# Shaping a nanobody against a bacterial glyoxalase

A methionine sits one residue from the end of the target, a glyoxalase from a Mycobacteriales bacterium. Its flexible, hydrophobic side chain belongs to a patch of strands and loops that the binder, a nanobody, is modelled to cover. All structures and binding changes here are computer predictions, not experimental observations.

Target sequence: MPTMVFPNLPVRNVAAARAFYTDLGFAINEDFSNENAVCVVVTDNVCVMAVDSEFFLSNTTKALADTKHVIGGALAIALESRAAVDKLVDAALASGGTQATPTTEMEGFYSRNFYDLDGHQWDVLHMG

Starting nanobody: QVQLQESGGGLVQAGGSLRLSCAASGSTRRLLFSGWYRQAPGKEREFVAGIVYFGLIKYADSVKGRFTISRDNAKNTVYLQMNSLKPEDTAVYYCAVTERRPNGGRGGAAENESYWGQGTQVTVSS

Structure prediction before any mutation:
């Protein structure tokens, strides 16, 4: 089995997170999804797990970060075109996400971003 | 507040190699993106190669397999190794960088900063 990465993001409402990521156009891997977590397919080898916050906390001794005020990480995804970047970010903002930082645009580089419903940051970029 | 200095250009015969350097100074922040660009006389400037802070690299189709971008974070320097040079590679080469600007940061900066070097001439004779 090839090496796979499953970034776990705590969410307040798994059903809401499922709807949000589906609206962004991501496929859901139902075999790895249940009432406590939804598996959002990003690539063949990377799936983001949106995990119920109480279930997430059962596996650590630390407190959950308050993503309204603090940030602990971000995900970056590189796409094939500026249009693909806009399609993803526009869908996120239309579905309840919010913009984290201003759009970066220069020749050969285009980067946008959003916070998802639970305050987790995604950077979405294209080079070329 | 980032200053860039390109070096390593010059005259070379077709098939030869050159290594360009772009040293950044005056900044203690991580750069979001660093890129090499070129402009031949009478033509529009074009993207050559770029590298983002986490290491993702992209090349223009015209230079794939011949050029290699790399970065030394300790020296704040980006390199472009140019092999198998062709007369069509003749141009002024520029480096440029973009600095990250958080939207929710103190001071409310709304716009990223991009900085350009002065350029270094590369001439490839047939």
């Amino acid at each position: 089995m090839p090496t796979m990465v499953f970034p776990n993001l705590p969410v307040r409402n798994v059903a809401a997170a499922r709807a949000f990521y589906t609206d962004l156009g991501f496929a859901i891997n139902e075999d790895f999804s249940n009432e406590n977590a939804v598996c959002v397919v990003v690539t063949d080898n990377v799936c983001v797990m949106a995990v119920d916050s109480e279930f997430f906390l059962s596996n650590t001794t630390k407190a959950l970060a308050d993503t309204k005020h603090v940030i602990g990480g971000a995900l970056a995804i590189a796409l094939e075109s500026r249009a693909a970047v806009d399609k993803l970010v526009d869908a996120a903002l239309a579905s309840g996400g919010t913009q984290a930082t201003p759009t970066t645009e220069m020749e050969g580089f285009y980067s946008r971003n959003f916070y998802d419903l639970d305050g987790h940051q995604w950077d979405v970029l294209h080079m070329g | 507040q980032v200053q860039l200095q390109e070096s390593g250009g010059g005259l070379v015969q077709a098939g030869g190699s050159l290594r360009l350097s772009c040293a950044a100074s005056g900044s203690t922040r991580r750069l979001l993106f660093s890129g090499w660009y070129r402009q031949a006389p009478g033509k529009e400037r074009e993207f050559v190669a770029g590298i983002v802070y986490f290491g993702l690299i992209k090349y223009a189709d015209s230079v794939k397999g011949r050029f290699t971008i790399s970065r030394d974070n300790a020296k704040n320097t980006v390199y472009l190794q140019m092999n198998s040079l062709k007369p069509e590679d003749t141009a002024v080469y520029y480096c440029a960088v973009t600095e990250r600007r958080p939207n929710g940061g103190r001071g409310g900066a709304a716009e990223n900063e991009s900085y350009w070097g002065q350029g270094t001439q590369v001439t490839v004779s047939s």

Numbering runs sequentially along each chain, without an antibody scheme. At the start, the binder's F33, V52, L56 and K58 surround that methionine, the target's M127. Binder F54 rests against the target's A76 and L125, while framework residues Y37 and R45 hold the target's E107 by a backbone hydrogen bond and a salt bridge.

Substitutions always refer to the binder. Each variant is built on and compared with the working design, the best one so far.

## F33V

Can F33V be regarded as beneficial for engaging the target? No, it is predicted to be detrimental. In CDR1, the F33 ring lies against the target's M106, F109 and M127. Valine is probably too short to span these hydrophobic side chains, although the variant cannot be placed reliably enough to check.

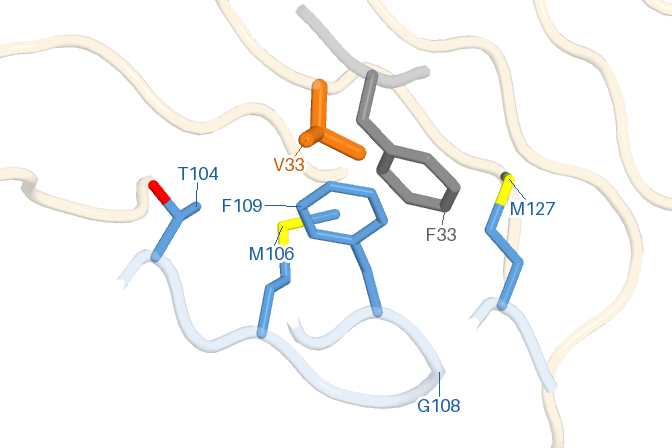
F33V near the target's M106, F109 and M127, with the old side chain gray, the new one orange and target residues blue. Each close-up shows one of several predicted models, with close polar atoms joined by dashes; the text follows the consensus of the predictions, so the two can differ.

## G50L+R101S

Is G50L+R101S a gain, a loss or neutral for binding? A predicted loss. Binder G50 in CDR2 only grazes the target's M127, and binder R101 in CDR3 has no lasting contact. Leucine may crowd a spot that suits glycine, but the variant's placement is uncertain and neither substitution is tested alone.

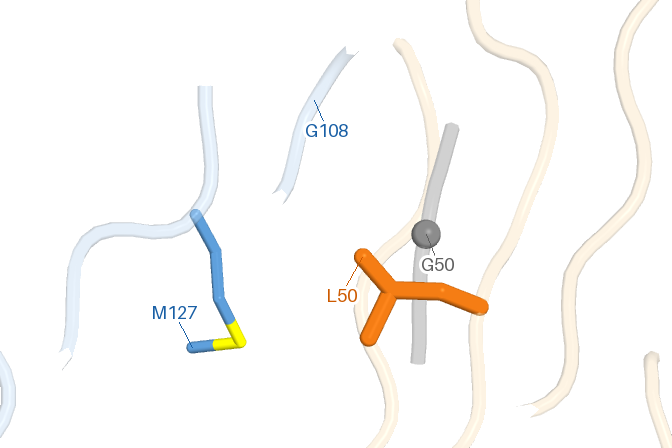
G50L beside the target's G108 and M127.

## K58H+N112L

Does K58H+N112L help or hurt? It is predicted to hurt. Binder K58 in CDR2 lies along the target's M127 and hydrogen-bonds to its backbone, while N112 in CDR3 touches the target's T104. Histidine lacks lysine's reach and leucine lacks asparagine's polar amide. Either could matter, and no dependable complex emerges to distinguish them.

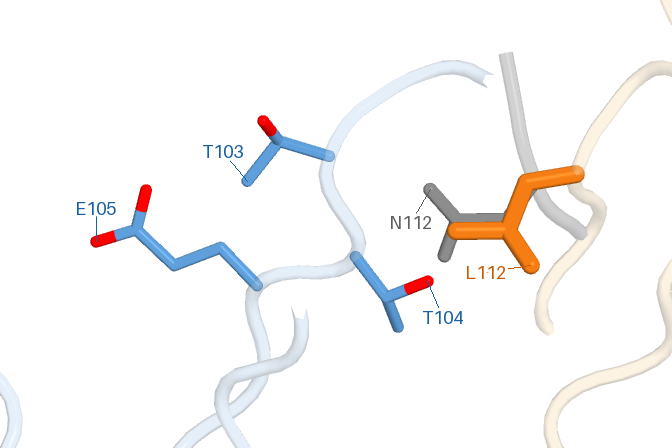
N112L near the target's T103, T104 and E105.

## L56F+A110S

Would L56F+A110S make the binder better? Probably not; predicted binding looks unchanged. At CDR2 position 56, phenylalanine keeps leucine's contact with the target's M127 and also reaches A78. At CDR3 position 110, serine skims the target's T101 and P102, where alanine skimmed only P102. The ring seems to fit without adding much, and the starting sequence remains the working design.

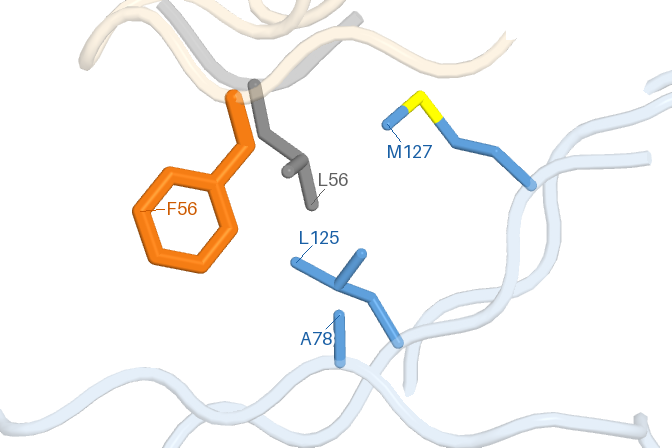
L56F with the target's A78, L125 and M127.

## K58I+A110L

Can K58I+A110L be considered beneficial? No, the model finds it detrimental. Isoleucine has no side-chain donor to replace the hydrogen bond from binder K58 to the target's M127. Leucine adds bulk where binder A110 sat close to the target's P102. Both are plausible costs, but the way this variant docks is unresolved.

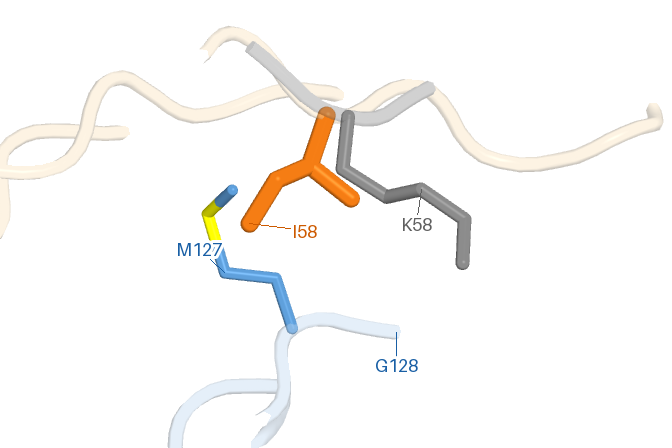
K58I near the target's M127 and G128, with the variant laid onto the earlier design's pose.

## I57F

Is I57F a gain, a loss or neutral? A computed loss. Binder I57 makes only glancing contact with the target's M127, and the variant has no trustworthy placement, so the contacts leave this unexplained. A ring here might disturb the CDR2 neighbours L56 and K58.

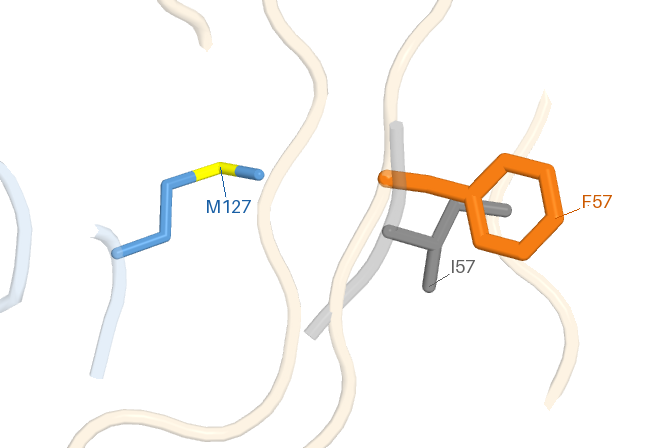
I57F beside the target's M127.

## R101K

Does R101K help or hurt? Neither, by prediction. Binder R101 has no persistent partner, and lysine merely brushes the target's T101 and P102. Keeping the positive charge at a peripheral position appears to change little, despite small contact shifts elsewhere. The substitution is not kept.

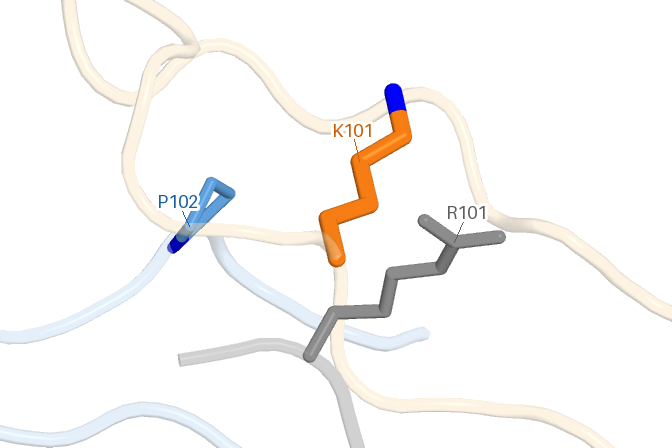
R101K near the target's P102.

## F33L+L56K

Would F33L+L56K improve the binder? Probably not; predicted binding looks far worse. Leucine removes the ring that meets the target's M106, F109 and M127, while lysine puts a charge where binder L56 covered M127. The variant's position is uncertain and the blame cannot be divided, but the result agrees with F33V in suggesting that position 33 needs its ring.

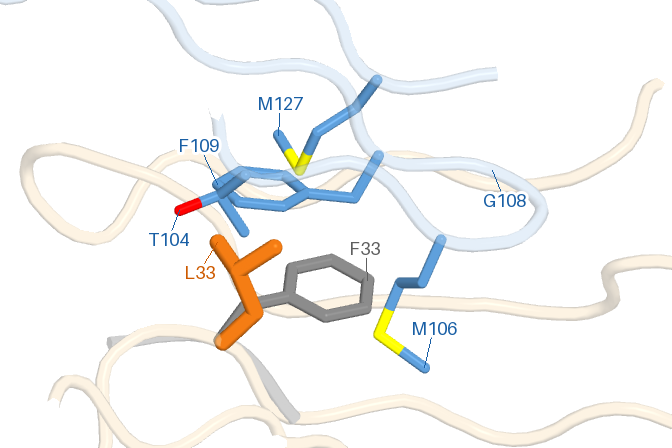
F33L near the target's M106, F109 and M127, with the variant laid onto the earlier design's pose.

## G104N+A109L

Can G104N+A109L be regarded as beneficial? No, it is expected to be inconsequential. Binder position 104 in CDR3 stays clear of the target as either glycine or asparagine. At binder position 109, leucine settles against the target's T101 and P102, where alanine only grazed P102. Extra contact at this rim seems to earn little, and the pair is set aside.

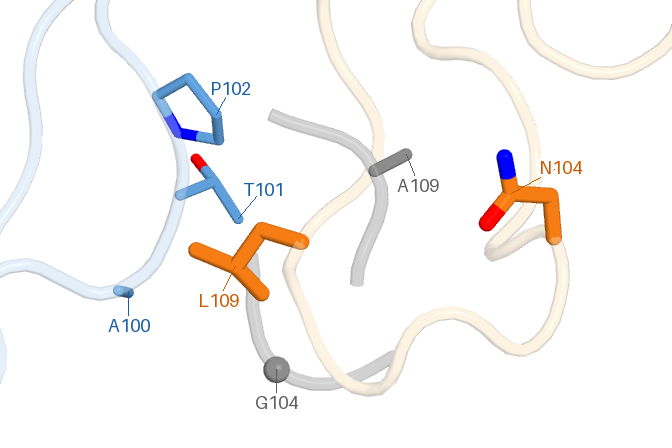
A109L and G104N with the target's A100, T101 and P102.

## N103T

Is N103T a gain, a loss or neutral? Neutral in the model. Neither asparagine nor threonine at this CDR3 position holds onto the target, so exchanging one small polar side chain for another probably matters little. The working design is still the starting one.

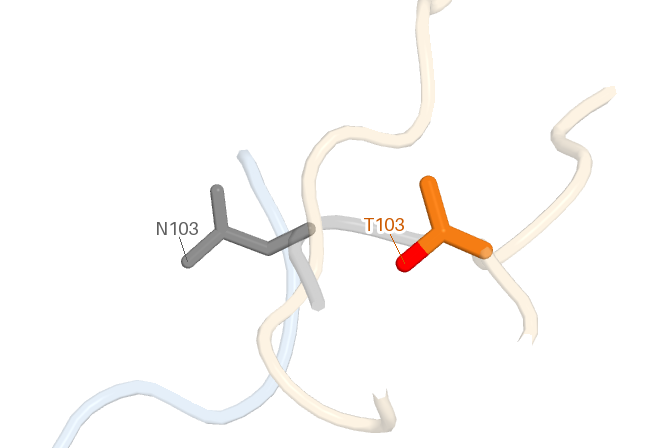
N103T, with the old binder laid onto the new pose and no target residue close enough to draw.

## T98R+A110L

Does T98R+A110L help or hurt? The prediction is that it hurts. Binder T98 in CDR3 sits against the target's T104, where a long, charged arginine may not fit. However, A110L, next to the target's P102, has now appeared in two unfavorable pairs and could be responsible. The modelled complex is too uncertain to decide.

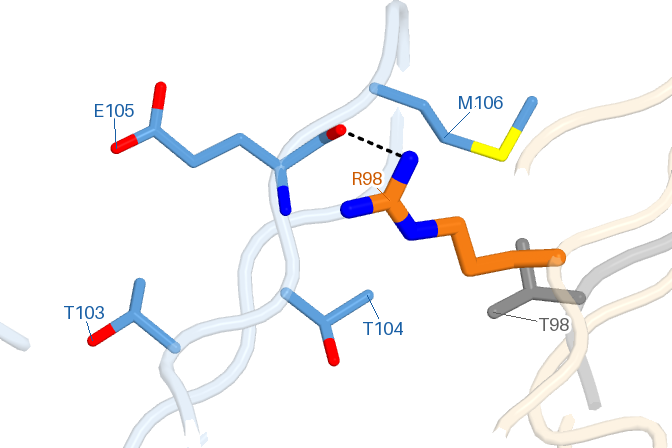
T98R near the target's T103, T104, E105 and M106.

## Y53R

Would Y53R make the binder better? Probably not; it looks worse in the model. Binder Y53 in CDR2 lightly touches the target's D123, so arginine might seem a natural salt-bridge partner. Yet the variant finds no convincing docked arrangement, leaving the cause unclear. A nearby opposite charge does not guarantee a useful pairing.

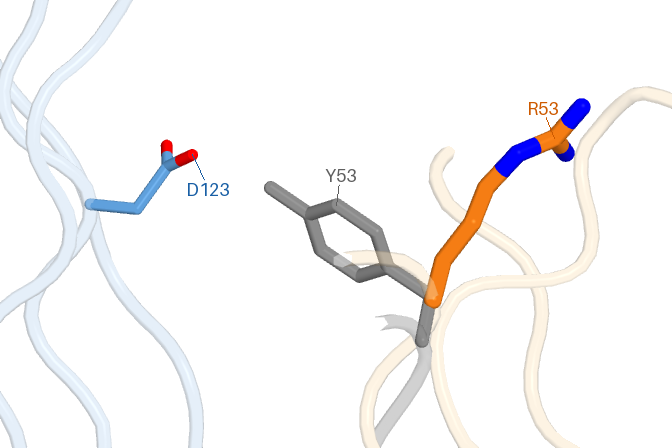
Y53R beside the target's D123.

## L32E

Can L32E be regarded as beneficial? Yes, the predicted benefit is large. In CDR1, leucine simply leaned on the target's T104. Glutamate hydrogen-bonds to the target's T104 and S111 and lies against F109, which suggests that this hydroxyl-bearing spot prefers a polar partner.

Elsewhere, binder R100 gains a salt bridge with the target's D123 and T98 reaches the target's M106. These gains come despite binder V52 leaving the target's F109 and binder E111 approaching the like-charged E105 of the target. The L32E variant becomes the working design.

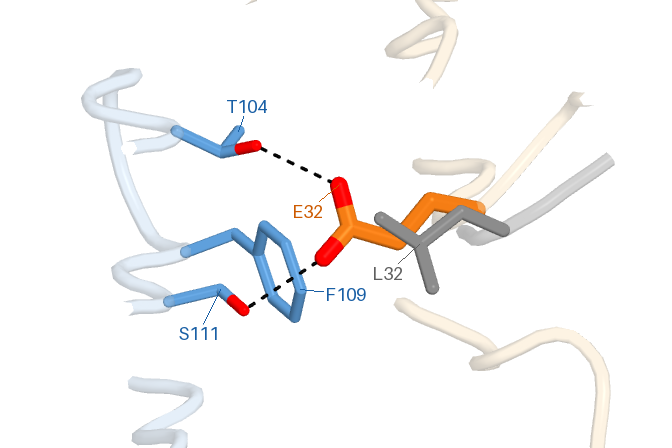
L32E with the target's T104, F109 and S111.

## R100L+N112A

Is R100L+N112A a gain, a loss or neutral? A predicted loss. In CDR3, leucine still touches the target's T101 but gives up arginine's hydrogen bond to it and the salt bridge with D123. Binder N112 was hydrogen-bonded to the target's T104 and to the backbone at P102 and T103, whereas alanine retains only a simple contact with T104. Two sets of polar links vanish together, so this variant alone cannot show which matters.

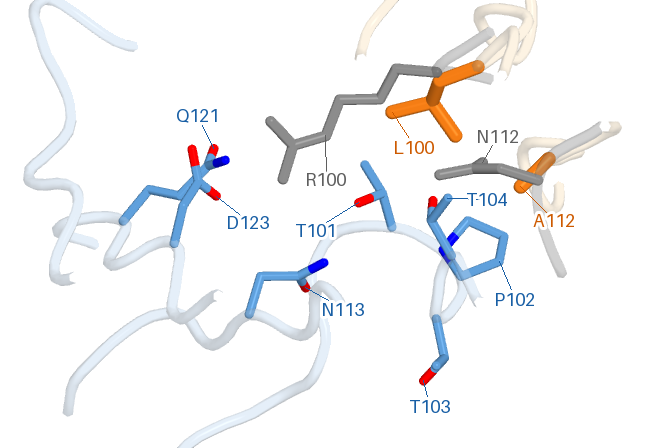
N112A and R100L near the target's T101, P102, T103, T104 and D123.

## E32L+K58G

Does E32L+K58G help or hurt? It is computed to hurt badly. Restoring leucine at binder position 32 erases the hydrogen bonds to the target's T104 and S111, and the salt bridge from binder R100 also disappears. Glycine at 58 leaves only faint contact with the target's M127, which lysine had covered. Given the effect of L32E alone, its reversal probably explains much of the drop, though K58G may contribute.

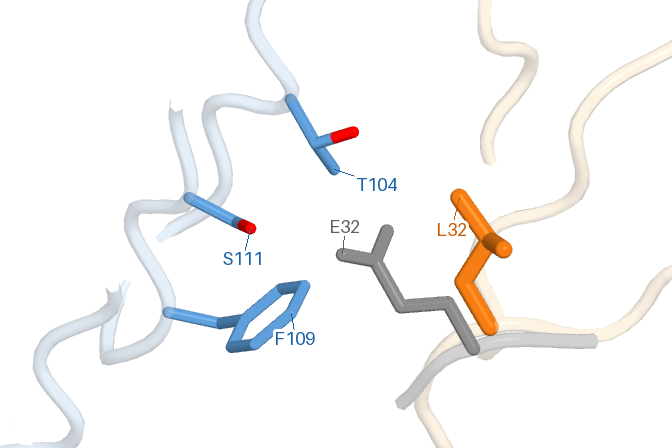
E32L with the target's T104, F109 and S111.

## F33Y+R100L

Would F33Y+R100L make the binder better? Probably, yes; predicted binding improves. Tyrosine preserves the aromatic contact with the target's M106, F109 and M127, with no hydrogen bond evident for its hydroxyl. Binder L100 drifts off the target, giving up arginine's links to T101 and D123. Meanwhile, binder A110 gains a backbone-to-backbone hydrogen bond with the target's T103, and E32 loses its bond to the target's S111.

Neither substitution can take sole credit. Still, the D123 salt bridge looks dispensable, which points to N112A as the likelier cost in R100L+N112A. Both F33Y and R100L join the working design.

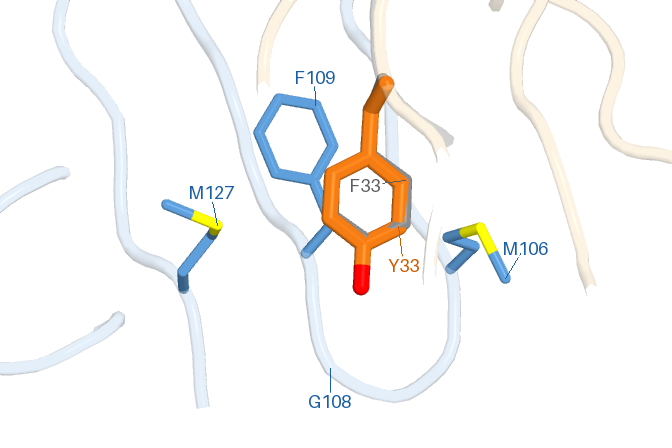
F33Y among the target's M106, G108, F109 and M127.

## T98I+A110V

Can T98I+A110V be considered beneficial? No, it is predicted to be strongly detrimental. Isoleucine keeps threonine's contacts with the target's T104 and M106 and adds F109. Valine touches the target's T101 and P102, but alanine's backbone hydrogen bond with the target's T103 is gone. The added bulk may shift CDR3 out of register, although either substitution could be the cause.

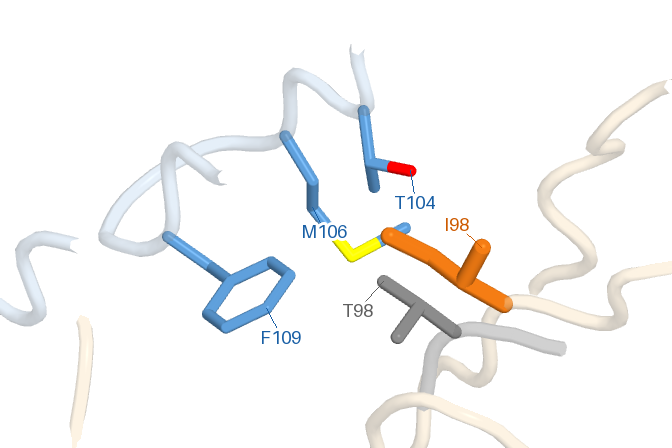
T98I with the target's T104, M106 and F109.

## R29D

Is R29D a gain, a loss or neutral? A large predicted loss. Neither side chain at this CDR1 position has a steady target partner. Even so, binder R101 leaves the target's P102, and binder A110 loses its backbone bond to the target's T103. The charge reversal may act indirectly by altering how the binder's loops sit; direct contacts do not explain it.

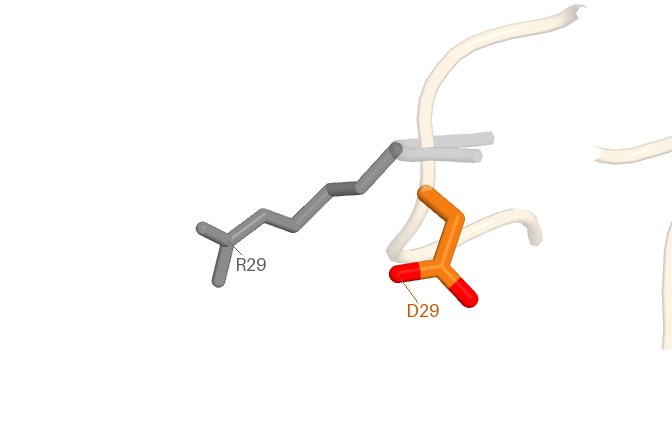
R29D, with no target residue close enough to draw.

## What this target wants from a binder

The best design carries L32E+F33Y+R100L. Its predicted binding is far better than the start's, and its interface is modelled with confidence.

Final nanobody: QVQLQESGGGLVQAGGSLRLSCAASGSTRRLEYSGWYRQAPGKEREFVAGIVYFGLIKYADSVKGRFTISRDNAKNTVYLQMNSLKPEDTAVYYCAVTELRPNGGRGGAAENESYWGQGTQVTVSS

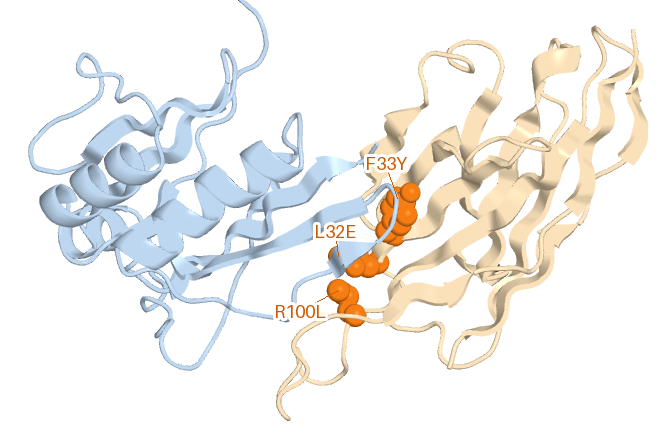
The whole final complex, with the target pale blue, the binder pale orange and the side chains that differ from the start shown as orange spheres.

The predictions favor an aromatic ring at binder position 33, spanning the target's M106, F109 and M127. Beside it they favor glutamate at 32, hydrogen-bonded to the target's T104, the clearest single gain. Binder V52, L56 and K58 complete the cover over M127, with lysine also bonding to its backbone. Binder F54 against the target's A76 and L125, and Y37 and R45 at the target's E107, persist but are never varied.

Along the target's P102 to T104, the predictions favor a close, hydrogen-bonded CDR3, with asparagine at binder position 112 and small residues at 98 and 110, though this evidence comes from paired substitutions. A salt bridge to the target's D123 appears unnecessary.

They disfavor an aliphatic residue at binder position 33, arginine at 53, phenylalanine at 57 and aspartate at 29, and every pair that replaces K58 fares worse. Extra hydrophobic contact at the rim brings no predicted reward by itself.